The binder covers a mostly helical patch of the molybdenum-pterin-binding protein MopA, where alanines, leucines and valines form a nonpolar surface bordered by a histidine, arginines and acidic residues. The binder is a 92-residue minibinder. All structures and binding changes described here are computed predictions, not measurements.

Target sequence: MVGSGGSSRGRRLPVRSAQEAPLSAAPDTPRLHLRIELAPGRRLGPGKIALMEAIAAHGSISAAGRAMDMSYRRAWQLVEEINALFGKPLVDSKVGGRRGGGASLTPAGLVVVARYRAIERAAGDLTRQHLDALAAELPTGGPGDDGDASL

Starting binder sequence: DEDVAKAVKALLKEVNYLKKDVISSPFSPDGEANEKFKKIIKELKKLIKNPKFRKFRSMLKVIEKYAEKDPDLALTMIETILKLMLEHLESQ

Structure prediction before any mutation:
């Protein structure tokens, strides 16, 4: 007669966001990551976008940091930078330390993520020939490169 | 929960089909792409009523704001939200 009957089916820990900064993993396909300098000193890159996405998915800055293998302090520093970029908050962090500090994207935050992902996709598509040519220069038969493709 | 994830994945598949379709047949006011887009928004509204997705409901308002003026961006927002909804389900 445990008071958690409803959670007996739930998975306790989230599956971590895939493949954040592997040490030496070869990518399955060439992938473009962009850092955009919108103005001097105002940069928007894959790390900030991924953190915003993780916050939206996991509901708190601490959970997002864990999903990204990022310290809590670093995650909060990035949130402060994110919220300073456009002069309005992109991440809405809630007060209440006992609740674990709930957080979500603001409407502006969703716009920024969507535009960044659209830019990233368009740039990758436009440069696909060059990306594929670079990937073709990679060594073949190394440990793990082609072996992962069979999975 | 399994049924909810299946429904989100099915809608994400429809979004991906529409994104491919609009490459060759861009949005137009009375076009088929616009009708499919409206259907996708309607289905998202149904899914987001699930209490598990309460935190994503304010994002629907943003999508609808952009639906007319920038449907390509709005469709990318829908794709983003659906992926985040799936990740959220896995984190529960």
């Amino acid at each position: 007669m445990v008071g958690s009957g409803g959670s007996s089916r739930g998975r306790r820990l989230p599956v971590r966001s895939a493949q954040e900064a592997p040490l030496s993993a070869a990518p399955d396909t060439p992938r473009l990551h962009l850092r955009i300098e919108l103005a001097p000193g105002r940069r928007l890159g894959p790390g900030k976008i991924a953190l915003m996405e993780a916050i939206a998915a996991h509901g708190s800055i601490s959970a997002a940091g864990r999903a990204m293998d990022m310290s809590y302090r670093r995650a909060w520093q990035l949130v402060e930078e994110i919220n300073a970029l456009f002069g309005k908050p992109l991440v809405d962090s809630k007060v209440g330390g006992r609740r674990g500090g709930g957080a979500s994207l603001t409407p502006a935050g969703l716009v920024v993520v969507a535009r960044y992902r659209a830019i990233e996709r368009a740039a990758g598509d436009l440069t696909r020939q060059h990306l594929d040519a670079l990937a073709a220069e990679l060594p073949t038969g190394g440990p793990g490169d082609d072996g992962d493709a069979s999975l | 929960d399994e049924d909810v994830a299946k429904a989100v994945k099915a809608l994400l598949k429809e979004v991906n089909y529409l994104k491919k379709d609009v490459i060759s047949s861009p949005f137009s006011p009375d076009g088929e792409a616009n009708e499919k887009f409206k259907k996708i928004i309607k289905e998202l509204k149904k899914l987001i009523k699930n209490p598990k997705f309460r935190k994503f409901r304010s994002m629907l308002k943003v999508i609808e704001k952009y639906a007319e003026k920038d449907p390509d961006l709005a469709l990318t927002m829908i794709e983003t939200i659906l992926k985040l909804m799936l990740e959220h389900l896995e984190s529960q």

At the start, binder helices 3 and 4 supply most of the interface. Their M59, V62, Y66, L73, T76, M77 and I81 cover the target from L105 to R115, while L84, E87 and H88 reach the target's E53, A57 and H58. From helix 1, binder K19 meets target R121. Each trial modifies the best design so far and is compared with it, and swaps carry forward only where stated.

Trial 1, E87P in helix 4, is predicted to weaken binding. The glutamate lies against target A57 and H58 and hydrogen-bonds to the histidine, whereas proline keeps no stable contact. Proline also lacks the backbone NH that a helix uses, so both the lost bond and local strain may contribute.

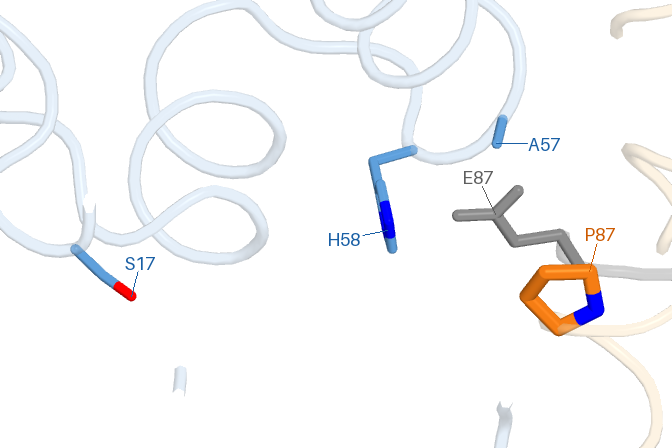
E87P near target A57 and H58, with the old side chain in gray, the new one in orange and target residues in blue. Each close-up shows one of several predicted models, with close polar atoms joined by dashes; some don't hold up in repeat predictions, and the text doesn't count them.

Trial 2 combines L73Q and M77Q in helix 4, and predicted binding is much weaker. Originally the leucine covers target A114 and R115, and the methionine covers L110 and V111. The variant cannot be placed reliably on the target, which suggests that polar amides substitute poorly for this nonpolar pair.

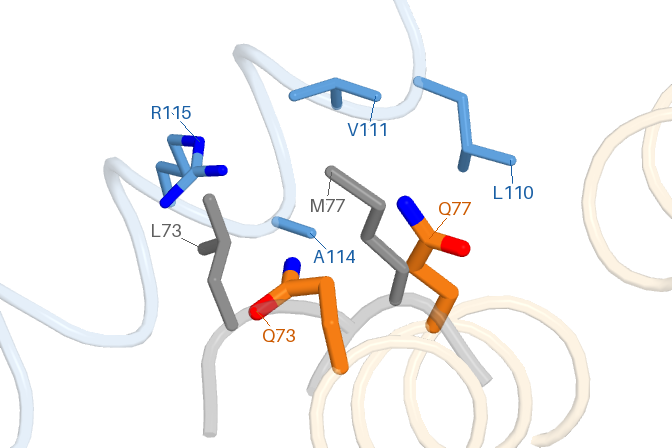
L73Q and M77Q with target L110, V111, A114 and R115.

In trial 3, K55Y and Y66A in helix 3 give a predicted loss. Y55 settles against target H58 and G59, which the lysine only grazed, while A66 gives up the tyrosine's contact with target V111. The binder shifts, and its L73, M77 and E87 lose some packing. Neither swap can be blamed alone.

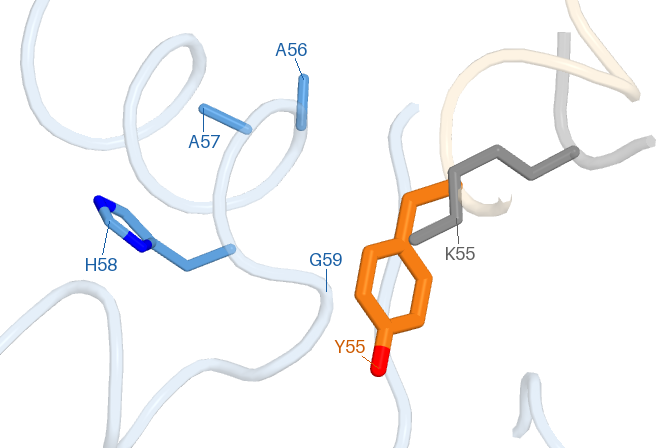
K55Y beside target A56, A57, H58 and G59.

With L73H in trial 4, predicted binding is weaker. Histidine still touches target A114 and R115, but the binder moves, rearranging its contacts around target L110 and losing the hydrogen bond from its E87 to target H58. A flat, polar ring probably fits here less well than leucine.

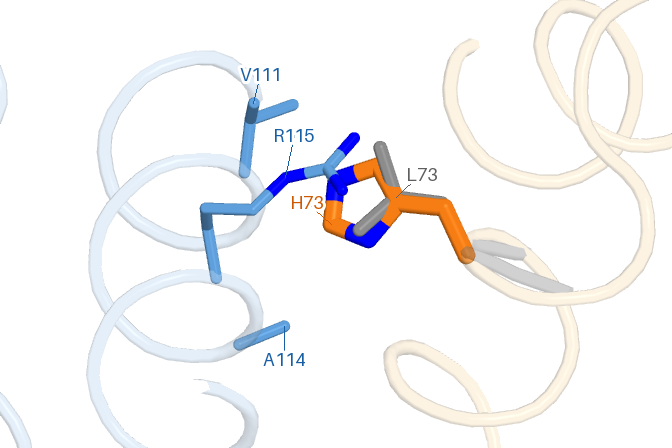
L73H with target V111, A114 and R115, the old binder superimposed on the new pose.

Trial 5, E87Y, is predicted to weaken binding. Tyrosine keeps the contact with target A57 but neither packs against H58 nor hydrogen-bonds to it. As with proline, losing the histidine is a plausible cause, this time with a residue that a helix can accommodate.

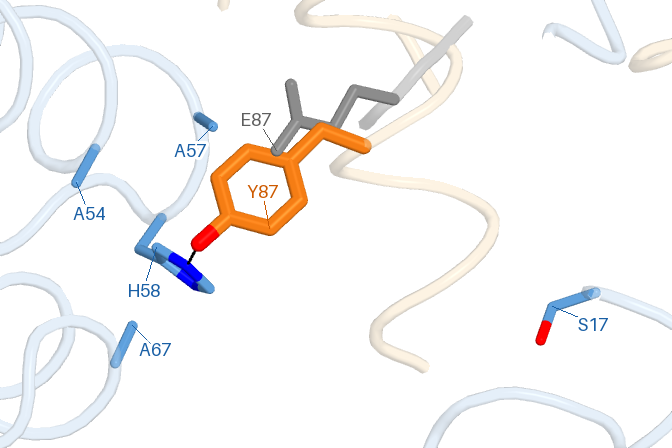
E87Y with target A54, A57 and H58.

Trial 6 makes V62T in helix 3, a predicted gain. Valine touches target P107 and L110; the similarly shaped threonine retains only L110, while binder M77 extends to target A114. The new hydroxyl has no evident bonding partner on the target, so the contacts explain little of the gain. T62 carries forward.

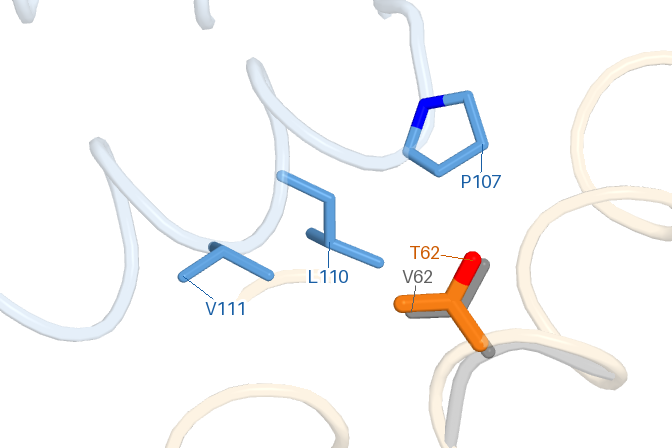
V62T with target P107, L110 and V111, the old binder overlaid on the new pose.

In trial 7, L73Q with M77F produces a large predicted loss. Q73 trades leucine's packing for a hydrogen bond to target R115, and F77 touches target L110, V111 and A114 just as methionine did. The binder shifts, and the salt bridge between its D70 and target R115 disappears. Either the polar amide or the rigid ring could be responsible.

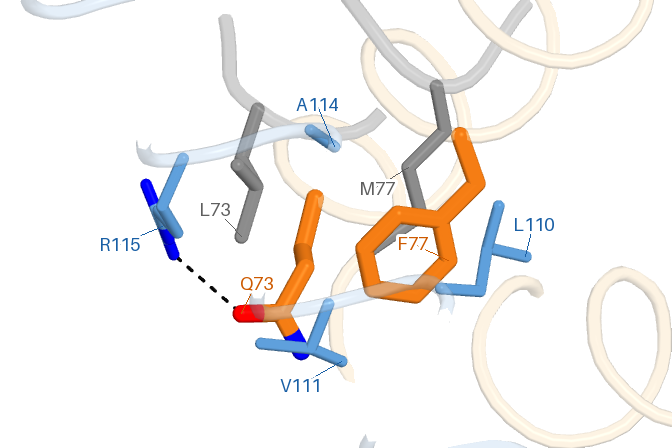
L73Q and M77F against target L110, V111, A114 and R115.

Trial 8 pairs K13M with N16D in helix 1 and leaves predicted binding about the same. M13 reaches target S8, where lysine had no lasting contact, and D16 turns a glancing contact with target R121 into a salt bridge. The pose changes and binder M77 leaves target A114, perhaps offsetting these additions.

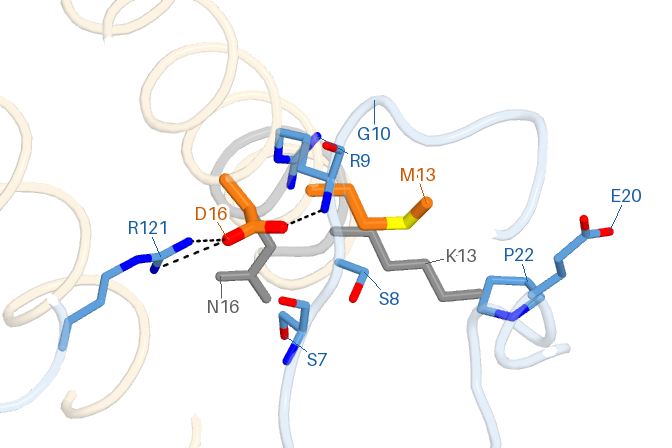
K13M and N16D with target residues including S8 and R121.

Y66H and L73E, in trial 9, are predicted to weaken binding sharply. H66 only brushes target V111, and E73 forms a salt bridge with target R115 but no longer covers A114. Binder F56, M59 and T62 also lose packing. Charge pairing apparently cannot make up for the nonpolar contact surrendered.

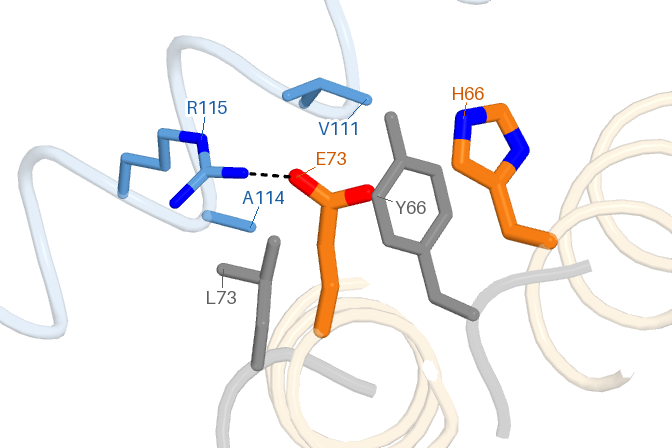
Y66H and L73E with target V111, A114 and R115.

Trial 10, Y17H in helix 1 with M77E, also gives much weaker predicted binding. Position 17 has no consistent target contact with either residue. E77 keeps target L110 but loses V111 and A114, and binder L73, L84 and E87 shed contacts too. The likelier culprit is the glutamate, since burying a charge against nonpolar residues is costly.

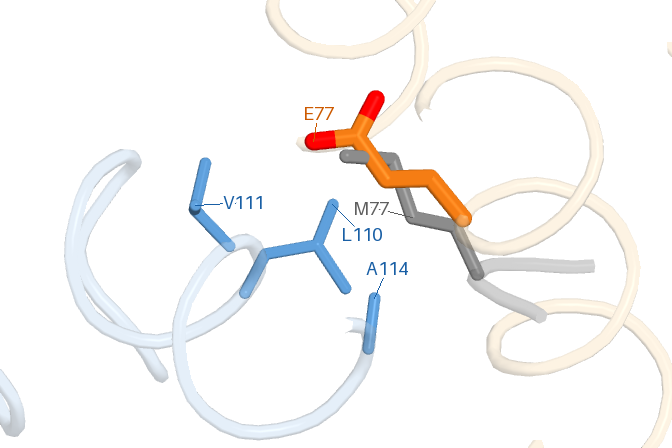
M77E facing target L110, V111 and A114.

Trial 11 introduces K55Q and M59V in helix 3, for a predicted loss. Lysine hydrogen-bonds to the target backbone at A57 and H58, and glutamine keeps only the A57 bond while packing on that residue. Valine retains target L110 but, being shorter than methionine, misses L105. Either loss could matter.

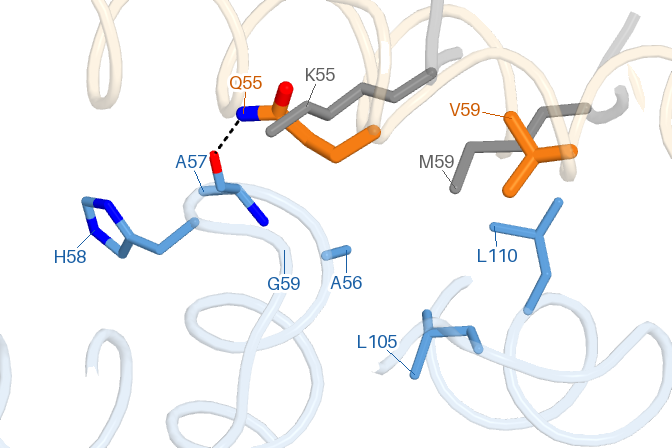
K55Q and M59V with target A57, H58, L105 and L110.

Y66N, in trial 12, makes no appreciable difference to predicted binding. Asparagine abandons the tyrosine's contact with target V111, and smaller changes elsewhere include binder T80 meeting target L110. The ring therefore seems dispensable, which hints that the losses in trials 3 and 9 owe more to the accompanying swaps.

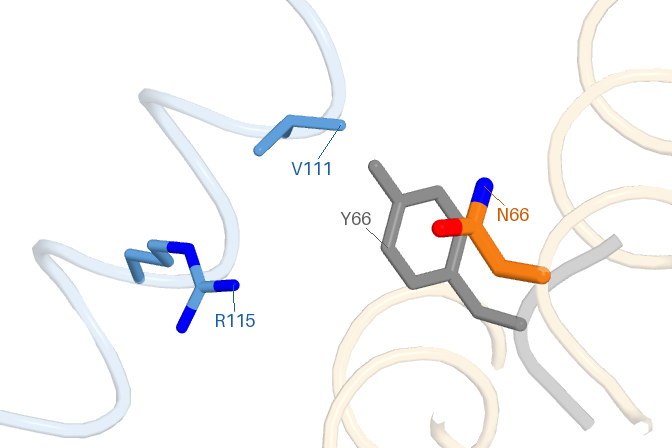
Y66N near target V111 and R115.

In trial 13, K19Q in helix 1 and I81V in helix 4 are predicted to strengthen binding. Glutamine still rests against target R121 but no longer brings a positive charge close to it. I81 by now only skims target L110, and V81 makes no persistent contact. The binder shifts, bringing its T76 onto target R117. Relief of charge repulsion is a reasonable explanation, though it is not isolated. Both swaps carry forward.

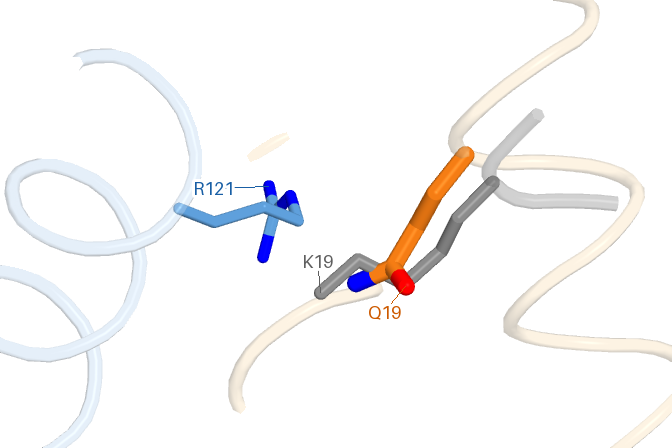
K19Q beside target R121.

Trial 14 combines M59V with S91T near the end of helix 4, and the predicted loss is large. T91 packs against target H58, which serine scarcely reached, while V59 again loses target L105 and the pose shifts. Both losing variants with V59 point to a need for reach here, although neither tests that swap alone.

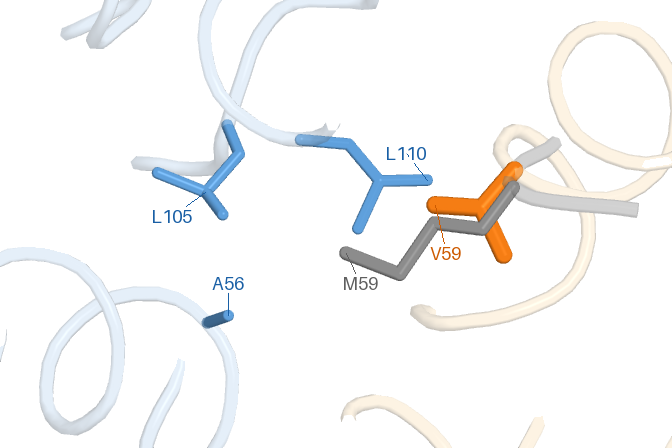
M59V with target A56, L105 and L110.

After E87R and S91I in trial 15, predicted binding is essentially unchanged. Arginine lies on target A54 and A57 and forfeits the hydrogen bond to H58, while isoleucine covers A57 and H58 more fully than serine. This new packing may compensate for the bond, which is evidently not indispensable in the predictions.

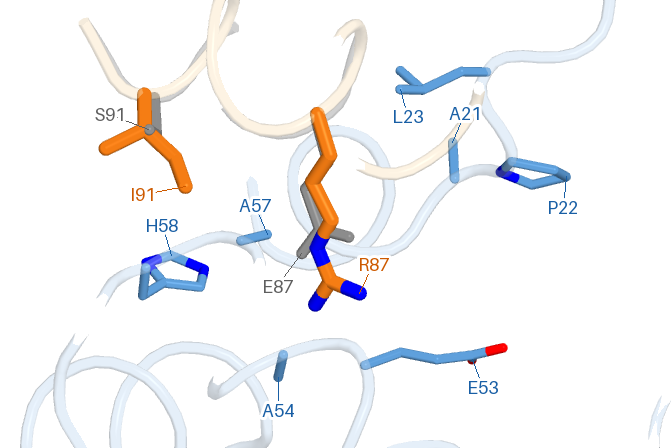
E87R and S91I with target A54, A57 and H58.

Trial 16, L84F with E90D in helix 4, is predicted to leave binding level. Phenylalanine adds target A57 and L105 to the leucine's contacts with E53 and A56, but binder M59 loses L105, so the ring may partly just replace a neighbor. Neither acid at position 90 engages the target steadily.

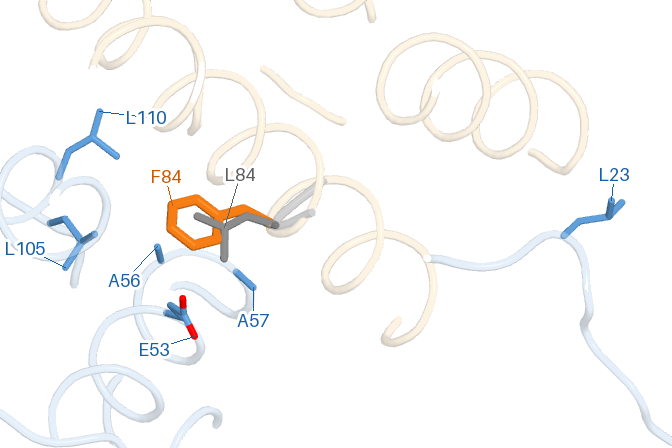
L84F with target E53, A56, A57 and L105.

With T80V and L84I in helix 4, trial 17 gives stronger predicted binding. Threonine makes only marginal contact with target L110, V113 and A114, whereas valine, with a methyl replacing the hydroxyl, packs against V113 and R117. I84 keeps target E53 and A56 and adds A57. Binder V81 and H88 also gain packing, on target L110 and A57 respectively. A closer nonpolar fit probably explains the pair's effect, and both carry forward.

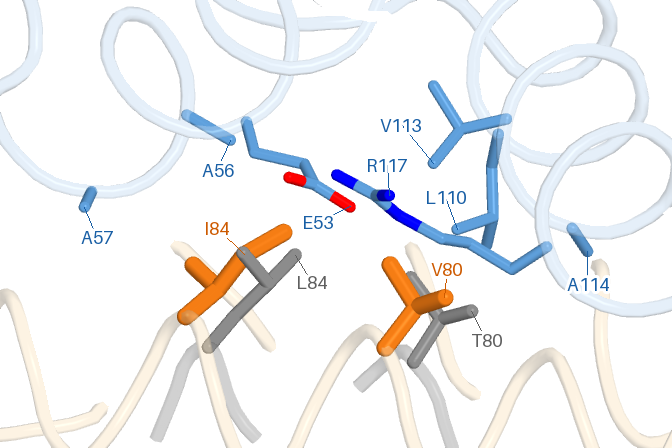
T80V and L84I with target E53, A56, A57, V113 and R117.

Trial 18, T76A in helix 4, has little effect on predicted binding. Alanine keeps target A114 but loses the threonine's contacts with R117 and A118. Binder V80 gains target L110 and A114, possibly making up the difference.

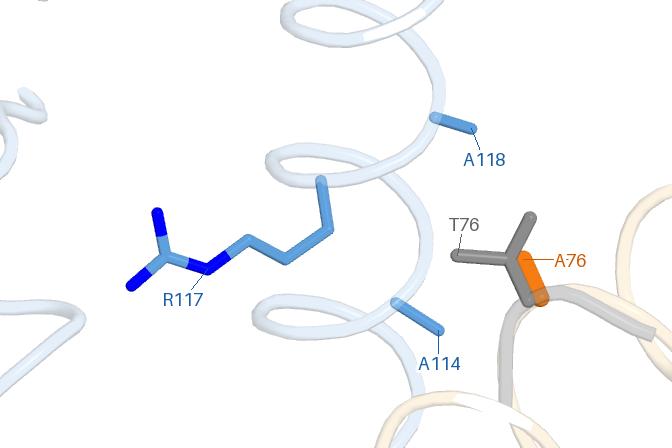
T76A with target A114, R117 and A118.

The best design overall comes from trial 17 and carries K19Q, V62T, T80V, I81V and L84I. Its predicted binding is far stronger than that of the starting design, and its interface is modelled with confidence. In this complex, binder Q19 hydrogen-bonds to target R121, binder E79 forms a salt bridge with the same arginine, and binder I23 rests on target D125.

Final binder sequence: DEDVAKAVKALLKEVNYLQKDVISSPFSPDGEANEKFKKIIKELKKLIKNPKFRKFRSMLKTIEKYAEKDPDLALTMIEVVLKIMLEHLESQ

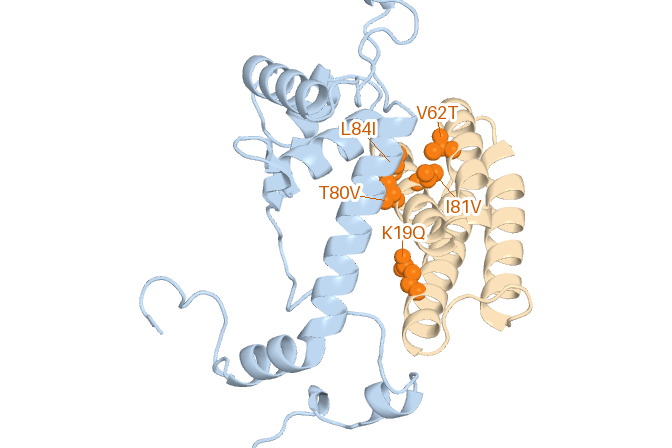
The final complex, with the target in pale blue, the binder in pale orange and side chains that differ from the start as orange spheres.

The predictions favor a binder that lays nonpolar side chains over target L110, V111, V113 and A114. Leucine at binder position 73 and methionine at 77 appear central, supported by a long methionine at 59 that reaches target L105 and a small threonine at 62. Valine at 80 and isoleucine at 84, tested together, extend the cover to target R117 and A57. At the edges, the predictions favor glutamate at 87 bonding to target H58 and neutral glutamine at 19 beside target R121, while positions 66 and 76 tolerate smaller residues. They argue against polar or charged residues at 73 and 77, even those that bond to target R115, against proline or tyrosine at 87 and, more tentatively, against shortening 59 or placing a positive charge next to target R121.